# Shaping a minibinder for the fission yeast sulfurtransferase Tum1

The target is Tum1, a probable 3-mercaptopyruvate sulfurtransferase from Schizosaccharomyces pombe. The site considered here is formed mostly by loops, with a few helical residues, and it mixes nonpolar, polar and charged side chains.

The target sequence is: MFSVGKKISFILPIKGVLQKLKDNAQKTVLLDATWYLPTDTKNGKKEYLESRLPGAQYFDIDEAKDHKNPLPHMLPPADEFASYVGKLGIDRNTNVIIYDRKGFFSSPRVFWTFKVFGHEHVFLFPNAFNAWKTEGLELETGEPRTPKPVVYEGAKLNKDLVASFDDIVKVIESPDAAGVHIVDARAHERFLGNVPESRPGLASGHIPTSINIPFTETTAAGITAPKPEEDLEKVFSSHGLTDKSVPIITSCGSGVTASVLFAALKECGFKDVRVYDESWSGYGKRANEDSSLLATGP

The binder, 80 residues long, starts as: DKYVRIRISGVDPELLRKFAEEVQRIAEKYGVKVEIYVDGDTIEITLRGLSEDTAEWLILQLRFLAYELGIKVEVEFRKE

Predicted structure:
């Protein structure tokens, strides 16, 4: 039997995006969150400067970070987040619609970042460029539009969406009592410990008790879009994730693809999902120095 | 009656088969009738028995599927 009531989705099709862009009662800002691995020949900011969805601002994951932390992509302090997004013309009441050129790769990280700092009017637009062109809409080229800076008030880190290393340790020390699933979004061979990590000083393997769901299992056509919710539920249930009230912590290499799983789990109605922001970049160093923190194999 | 028509040409036959199979699966989910015509390397799929709201949503899903498979499609919606 079906449950009654409409599900509110933060993943918008083009029609929903256009509807919000036309709404004069509430400001909407499009964010291009395109990001590529440092080893990629492509550059997201360069692509943004060449073309973008009309009026889109660029959100630079490598700029909007904790510059005092040597780990990659760590969340910025709340006041620095507020300053950063305020310069993009975003206040707390602004609808923020986030896309990336790969489709559904780096935009969930930015979505999570907004949620972490209490921004509730935030949405994902997967497959944005193809959907835009299919509707017969033009891209914007030339010099990007300059937003009018605003003050962003009330940014505060929501600890319910972020897991720390200490949170991970509590789970692995008492897995039955913790009742938390740790889910690793990395490729299977990295999880198994079968390939070396690209950065020196990181152990090869995974967090004890964790399960592996490579993030590409939740996406379609590579990484252009998430799978439909029905298929996402099959993916998660095949890995033993059926009780939507059980807490989940997602992890990956540096927190980007863990956020893909975050978005997919939330879309399926999982109620308590956190991202381990350090991910393997931080944990792998500790595990290299303390083998009790390291697991390998299935 | 309302219908959605999809035209695809110049695409690998195996990819066309995968697209057509998925279109049929989506159509069954919504109780929509499917007609498929093949003319050389062109396939025309017509979906019937749908409301305007269902048609709009189906068009978005079909364009998304086409993007996932890397195929170019022409999609139209008409009322009879």
């Amino acid at each position: 039997m079906f449950s009654v009531g409409k599900k509110i989705s933060f993943i918008l099709p083009i029609k929903g995006v256009l509807q919000k862009l036309k709404d004069n009662a509430q400001k909407t800002v499009l964010l291009d969150a395109t990001w590529y691995l440092p080893t990629d020949t492509k550059n997201g900011k360069k692509e943004y400067l060449e073309s973008r969805l009309p009026g889109a601002q660029y959100f630079d994951i490598d700029e909007a970070k904790d510059h005092k932390n040597p780990l990659p992509h760590m969340l910025p302090p709340a006041d620095e987040f507020a300053s950063y997004v305020g310069k993009l013309g975003i206040d707390r009441n602004t609808n923020v619609i986030i896309y990336d050129r790969k489709g559904f790769f780096s935009s969930p990280r930015v979505f999570w970042t907004f949620k972490v700092f209490g921004h509730e009017h935030v949405f994902l637009f997967p497959n944005a460029f193809n959907a835009w062109k299919t509707e017969g809409l033009e891209l914007e080229t030339g010099e990007p539009r300059t937003p009018k800076p605003v003050v962003y008030e009330g940014a505060k880190l929501n600890k319910d969406l972020v897991a720390s290393f200490d949170d991970i340790v509590k789970v692995i020390e008492s897995p039955d009592a913790a009742g938390v699933h740790i889910v690793d979004a990395r490729a299977h061979e990295r999880f198994l410990g079968n390939v070396p990590e690209s950065r020196p000083g990181l152990a090869s393997g995974h967090i004890p008790t964790s399960i592996n769901i490579p993030f590409t299992e939740t996406t379609a056509a590579g990484i252009t879009a998430p799978k439909p919710e029905e298929d996402l539920e099959k993916v998660f249930s095949s890995h033993g994730l059926t009780d939507k009230s059980v807490p989940i912590i997602t992890s990956c290499g540096s927190g980007v693809t863990a956020s893909v799983l975050f978005a997919a789990l939330k879309e399926c109605g999982f109620k308590d999902v956190r991202v381990y922001d350090e991910s393997w970049s931080g944990y792998g160093k500790r595990a290299n120095e303390d083998s009790s923190l390291l697991a390998t194999g299935p | 009656d309302k219908y959605v028509r999809i035209r695809i040409s110049g695409v690998d036959p195996e990819l066309l088969r995968k697209f057509a199979e998925e279109v049929q699966r989506i159509a069954e989910k919504y109780g929509v009738k499917v007609e498929i015509y093949v003319d050389g390397d062109t396939i025309e799929i017509t979906l019937r028995g749908l409301s305007e709201d269902t048609a709009e949503w189906l068009i978005l899903q079909l364009r998304f599927l086409a993007y996932e498979l890397g195929i170019k499609v022409e999609v139209e919606f008409r009322k009879e």

All structures and binding outcomes described here come from computation, and none has been measured in an experiment. Each mutant is made from the best design so far and compared with it. The starting design has no reliably predicted position on the target, so its contacts are unknown.

## 1. Gln61Glu/Leu69Met

What happens when the binder's second helix gains a negative charge at position 61 and trades branched Leu69 for a more flexible methionine? Neither original residue has a known partner on the target.

Predicted binding stays as poor as before, and the starting design is kept. The mutant also lacks a dependable placement, so there are no contacts to interpret.

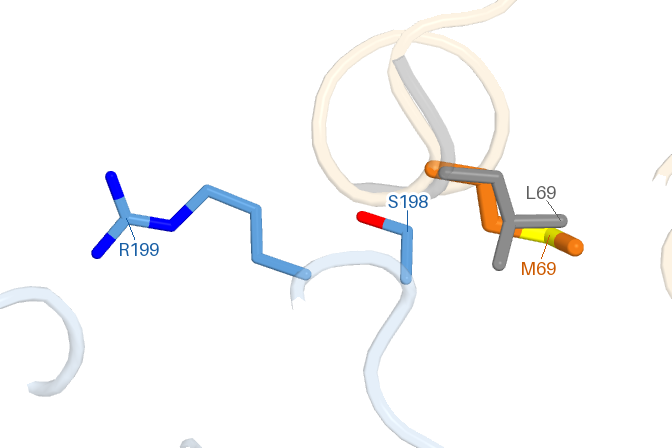
Leu69Met is shown with the old binder laid onto the new pose, the old side chain in gray, the new one in orange, and target Ser198 and Arg199 in blue. Throughout, dashed lines are the polar contacts of just the one model drawn; the description keeps to bonds found in a majority of the models.

## 2. Leu15Ile/Lys18Met/Gln61Glu

How does Gln61Glu fare alongside two substitutions in the binder's first helix? Leu15Ile moves a side-chain branch closer to the backbone, and Lys18Met removes a positive charge.

The predicted effect is neutral. Where the binder sits remains uncertain, and none of these substitutions is carried forward.

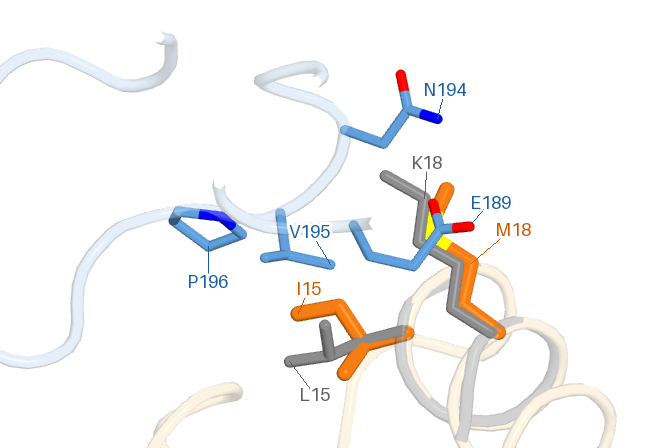
Lys18Met and Leu15Ile appear with target Glu189, Asn194, Val195 and Pro196, the old binder overlaid on the new pose.

## 3. Lys18Arg/Glu22Met/Gln61Glu

Suppose binder position 18 keeps its charge as arginine, while Glu22, one helical turn away, becomes nonpolar methionine. What does that pair do together with Gln61Glu?

This mutant is an equally poor predicted binder, again with no trustworthy position on the target. The starting design remains the best so far.

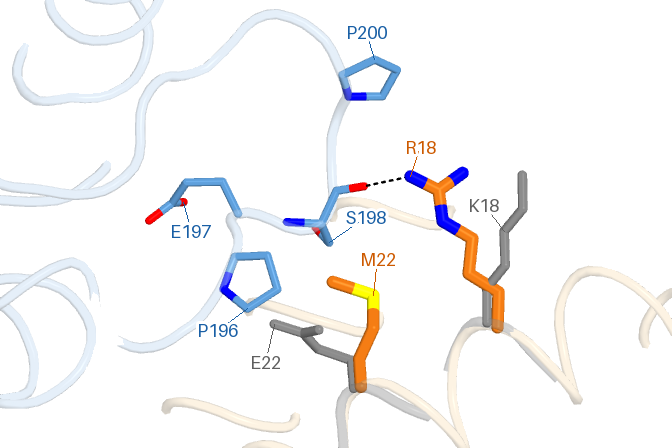
Glu22Met and Lys18Arg are drawn with target Pro196, Glu197, Ser198 and Pro200, the old binder overlaid on the new pose.

## 4. Gln61Glu

What does Gln61Glu do by itself? It replaces an amide on the binder with a carboxylate of nearly the same size and shape.

Predicted binding is unchanged, and the substitution is set aside. Even so, this mutant provides a useful control: the added charge alone does not give the binder a defined placement.

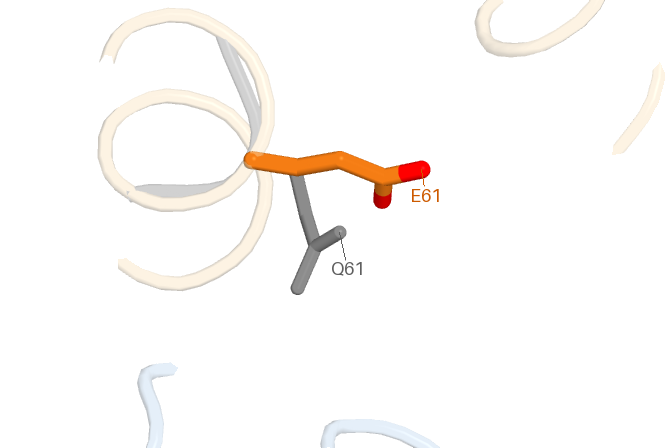
Gln61Glu is shown with the old binder overlaid on the new pose and no target residue close enough to draw.

## 5. Leu60Met/Gln61Glu/Phe64Trp

Binder positions 60 and 64 lie about a turn apart on the second helix, with no known contacts yet. What follows if they become methionine and a larger aromatic residue, tryptophan, alongside Gln61Glu?

The combination is predicted neither to improve nor to impair binding. The complex is still ill defined, and the starting design stays.

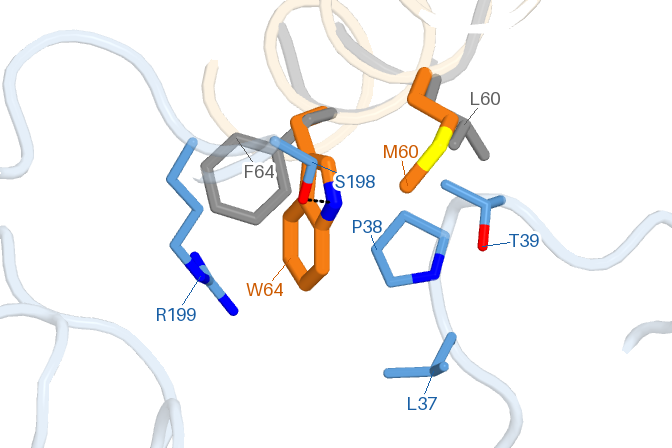
Phe64Trp and Leu60Met appear with target Leu37, Pro38, Thr39, Ser198 and Arg199, the old binder overlaid on the new pose.

## 6. Leu60Phe/Gln61Glu

What if binder Leu60, whose partners are unknown, takes the flat ring of phenylalanine, once more with Gln61Glu?

This pair is predicted to improve binding, and both substitutions enter the best design so far. The placement is still too uncertain for contacts to explain why. Since Gln61Glu alone makes no difference, Phe60 is the likely cause, at least in this background. Its rigid ring may offer a broader packing surface than leucine does.

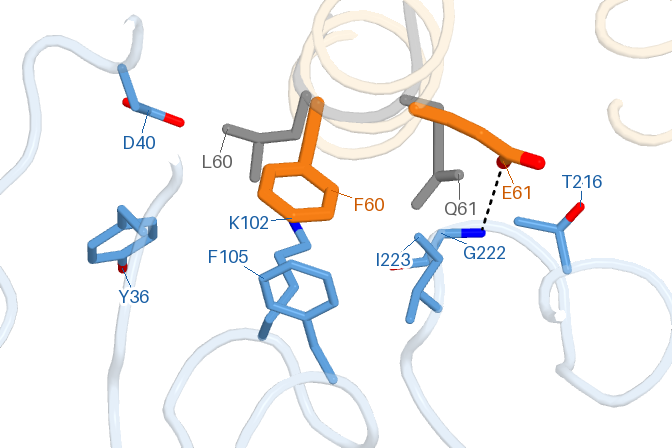
Leu60Phe and Gln61Glu are shown with target residues including Lys102, Phe105, Thr216 and Ile223, the old binder overlaid on the new pose.

## 7. Glu22Leu/Glu61Tyr/Phe64Trp

With Phe60 in place, how does the binder respond to exchanging two glutamates for leucine and tyrosine, and Phe64 for tryptophan? None of the outgoing residues has an established contact.

The substitutions are predicted to boost binding greatly, and all three are kept. The binder now has a well-defined position. Its Trp64 lies against target Leu37, Arg186, Ala187, Phe215 and Thr216, while its Tyr61 rests on target Thr216. Binder Leu22 makes no consistent contact.

Positions 60, 61 and 64 fall on one side of the helix, so their rings plausibly form a continuous packing surface. No single substitution can take the credit. Indeed, Trp64 brings no gain in mutant 5, beside Met60 and Glu61, which suggests that its value depends on its neighbors.

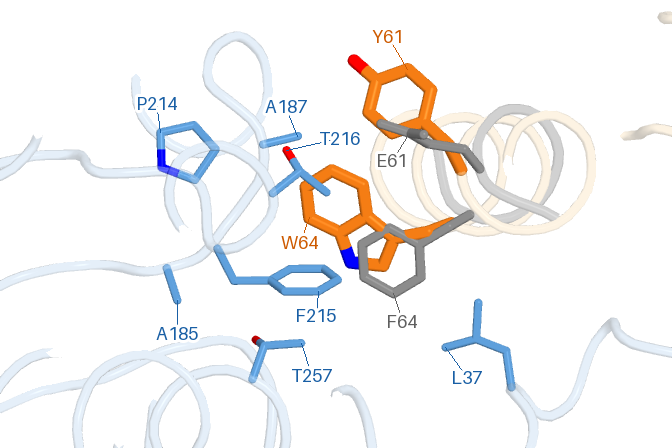
Phe64Trp and Glu61Tyr are drawn with target residues including Leu37, Ala187, Phe215 and Thr216.

## 8. Leu22Arg/Gln24Ile/Tyr61Glu

Binder Tyr61 leans on target Thr216, whereas binder Leu22 and Gln24 have no regular partners. What comes of returning position 61 to glutamate while placing arginine at 22 and isoleucine at 24?

The result is a far poorer predicted binder that loses its defined placement, so mutant 7 remains the best design so far. Removing the tyrosine ring is the likeliest cause, because only that substitution alters a contact residue, although the other two may contribute.

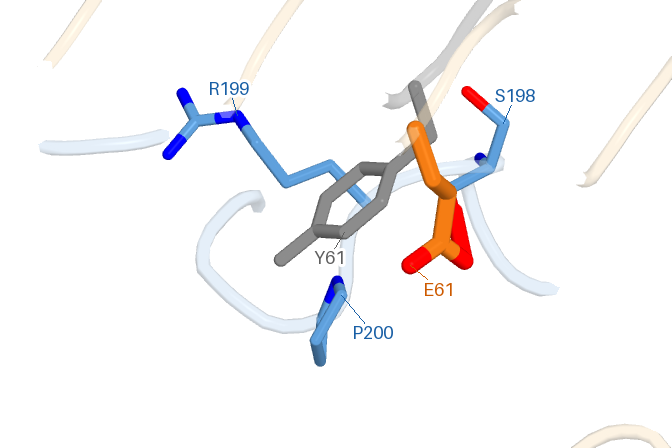
Tyr61Glu appears with target Ser198, Arg199 and Pro200, the old binder overlaid on the new pose.

## 9. Phe60Val/Tyr61Leu

Binder Phe60 meets target Phe105, and the neighboring Tyr61 meets target Thr216. What happens when both rings give way to smaller aliphatic side chains?

The pair is predicted to destabilize the complex severely and is discarded. No reliable pose remains. Valine and leucine are both hydrophobic, so the inference is that ring size or shape matters at one or both positions.

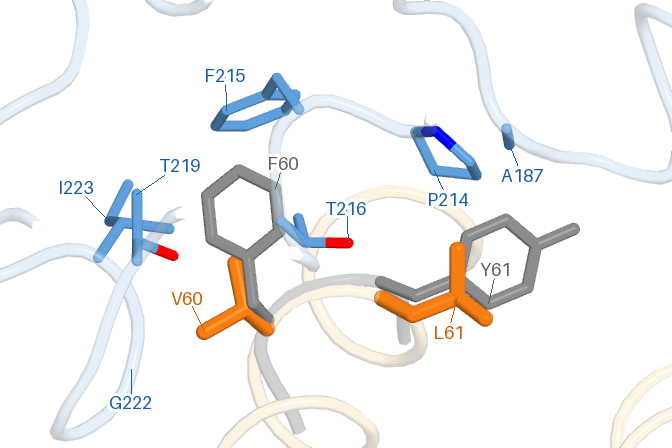
Phe60Val and Tyr61Leu are shown with target residues including Phe215, Thr216 and Ile223, the old binder overlaid on the new pose.

## 10. Trp57Thr/Trp64Met/Tyr67Gln

Binder Trp57 lies on target Ala221 and Gly222, binder Trp64 occupies the patch around target Ala187 and Phe215, and binder Tyr67 covers target Leu37, Pro38 and Thr39. How do threonine, methionine and glutamine compare in these places?

The predicted effect is strongly negative, and the three aromatic residues stay. The mutant can no longer be placed with confidence. Its smaller side chains probably remove packing along much of the helix, though the cost of each substitution cannot be separated.

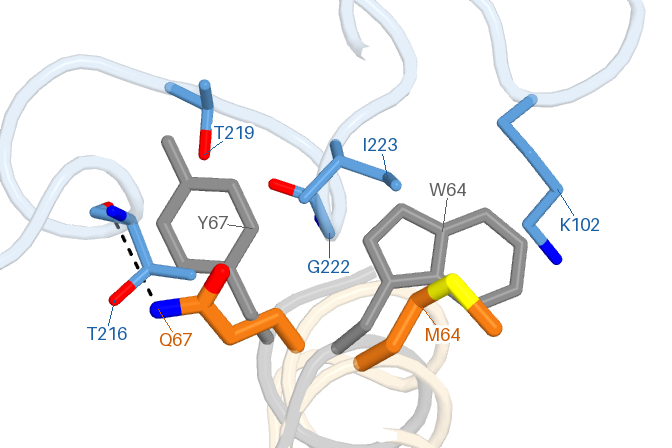
Trp64Met and Tyr67Gln appear with target residues including Lys102, Thr216 and Gly222, the old binder overlaid on the new pose.

## 11. Leu22Glu/Gln24Ile/Thr54Leu

Binder Leu22, Gln24 and Thr54 all lack lasting contact with the target. What is the effect of restoring glutamate at 22 and making the other two nonpolar?

This mutant is a better predicted binder and becomes the best design so far. Its Leu54 just grazes target Gly222, while Glu22 and Ile24 find no steady partners. Elsewhere, binder Lys18 now rests against target Glu189, and binder Glu68 against target Arg190.

The benefit may be indirect, arising from a small shift in how the binder sits. Ile24 is tolerated here, which makes it a less likely culprit in mutant 8.

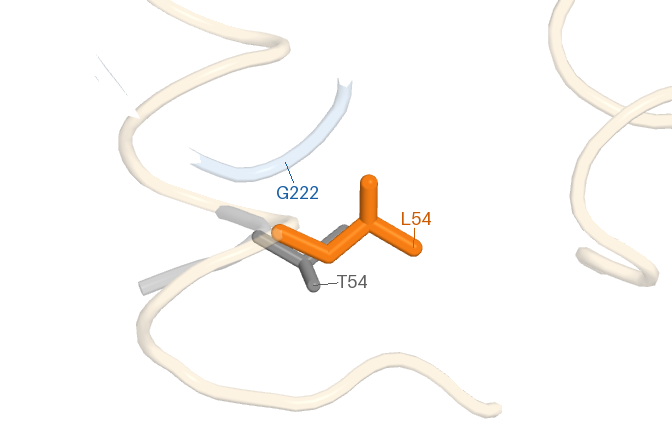
Thr54Leu is drawn with target Gly222.

## 12. Glu22Leu/Leu54Thr

Binder Glu22 has no regular target partner, and Leu54 only brushes target Gly222. What if both return to their previous identities while Ile24 stays?

The reversal is predicted to diminish binding, so Glu22 and Leu54 are retained. Neither replacement makes a steady contact, and binder Trp57 loses its packing against target Gly222.

Ile24 alone therefore does not reproduce the previous gain. Leu54 may help position Trp57, one turn away, but a contribution from the charge at 22 is also possible.

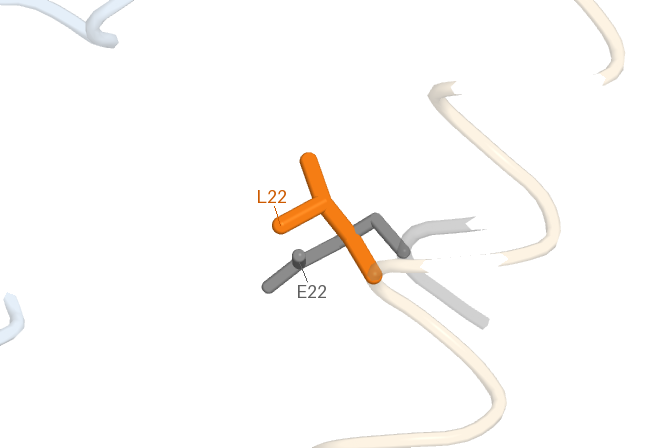
Glu22Leu is shown with no target residue near enough to draw.

## 13. Leu69Met

Binder Leu69 touches target Glu189 and Val195. How does methionine, tried earlier as part of mutant 1, behave on its own in this setting?

The substitution is predicted to stabilize the complex and is carried forward. Met69 keeps the contact with target Glu189 but not with Val195, and binder Glu68 stops packing against target Arg190.

These contacts do not explain the gain. An unbranched side chain might fit with less strain, an advantage that could matter only once the binder has a defined position, which mutant 1 lacks.

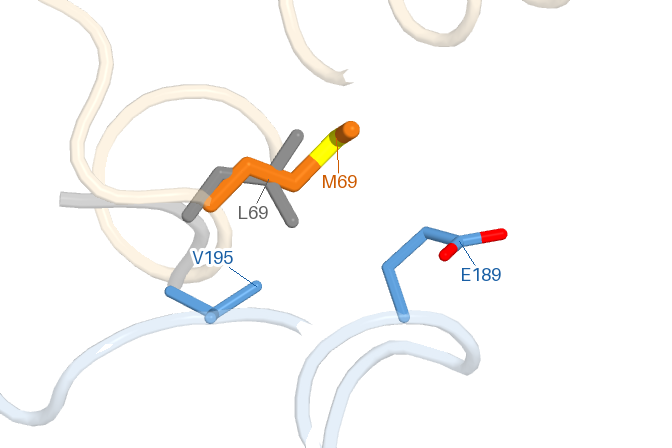
Leu69Met appears with target Glu189 and Val195.

## 14. Lys33Glu/Asp53Tyr

Lys33, on the binder's second strand, has no consistent target contact, and Asp53, on its second helix, lightly touches target Gly222. What results from reversing the first charge and replacing the second with tyrosine?

The pair is predicted to impair binding, though with some doubt, and is not kept. Tyr53 forms a hydrogen bond with target Asn127 and lies against Asn130. Binder Glu56 gains salt bridges to target Lys42 and Lys102, and binder Trp57 trades target Gyle222 for Lys102.

Meanwhile, binder Trp64 loses target Arg186, and binder Met69 loses target Glu189. The new interactions may draw the binder away from a more favorable fit.

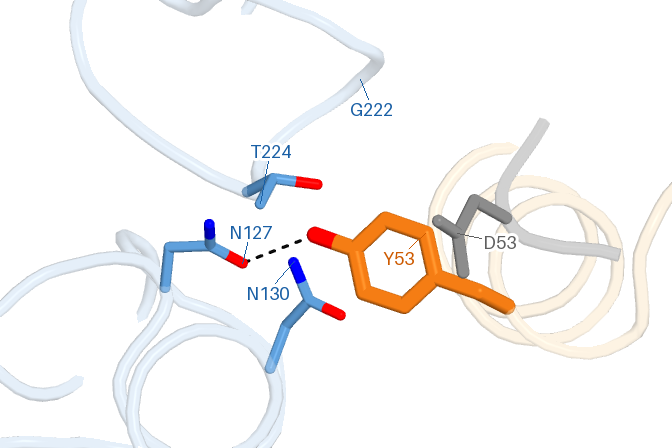
Asp53Tyr is drawn with target Asn127, Asn130, Gly222 and Thr224.

## 15. Asp12Gln/Arg63Phe/Tyr67His

Binder Asp12, in a loop, skims target Asn194, and binder Arg63 grazes target Leu37, Thr39 and Asp40. Binder Tyr67 sits against target Leu37, Pro38 and Thr39. What happens when both charges are removed and the tyrosine becomes histidine?

These substitutions are predicted to diminish binding sharply and are dropped. The binder's position becomes uncertain again. The smaller, more polar histidine may cover the target loop less well, or Arg63 may have complemented target Asp40, but no substitution is isolated here.

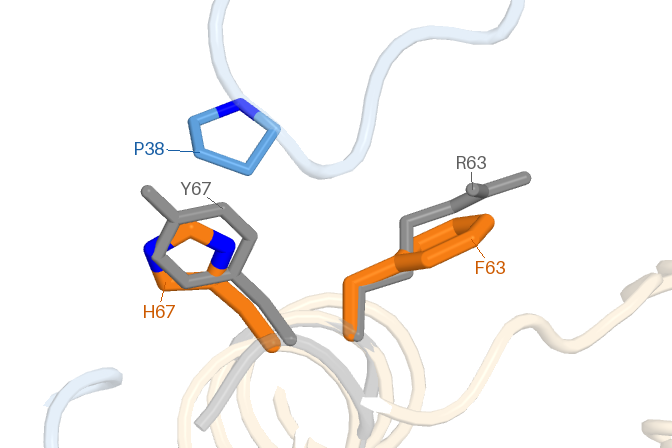
Tyr67His and Arg63Phe appear with target Pro38, the old binder overlaid on the new pose.

## The resulting design and what the target favors

The best design overall is mutant 13, a far better predicted binder than the start, with a confidently modelled interface. It differs from the starting design by Gln24Ile/Thr54Leu/Leu60Phe/Gln61Tyr/Phe64Trp/Leu69Met.

Its sequence is: DKYVRIRISGVDPELLRKFAEEVIRIAEKYGVKVEIYVDGDTIEITLRGLSEDLAEWLIFYLRWLAYEMGIKVEVEFRKE

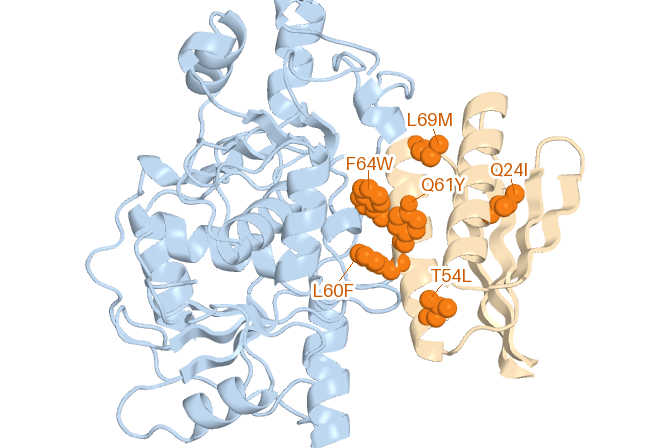
The whole final complex is shown with the target in pale blue, the binder in pale orange, and side chains that differ from the start as orange spheres.

The predictions favor large aromatic side chains along the binder's second helix. At the center, Trp64 spans target Leu37, Arg186, Ala187, Phe215 and Thr216. Beside it, Phe60 meets target Lys102, Phe105 and Phe215, and Tyr61 meets target Thr216. At either end, Trp57 covers target Gly222 and Ile223, and Tyr67 covers target Leu37 through Thr39.

Complementary charges and nonpolar contacts border this core. Binder Glu68 forms a salt bridge with target Arg190 and a hydrogen bond to the backbone of target Ala187, while binder Lys18 pairs with target Glu189. Binder Leu15 rests on target Glu189 and Val195, and binder Tyr30 on target Ala221. In this setting, the predictions prefer methionine to leucine at binder position 69, and favor Glu22 and Leu54 taken together.

They argue against shrinking the central rings or exchanging them for polar side chains: every large predicted loss includes such a substitution, although always alongside others. They also suggest caution about adding peripheral hydrogen bonds and salt bridges at the expense of the existing packing.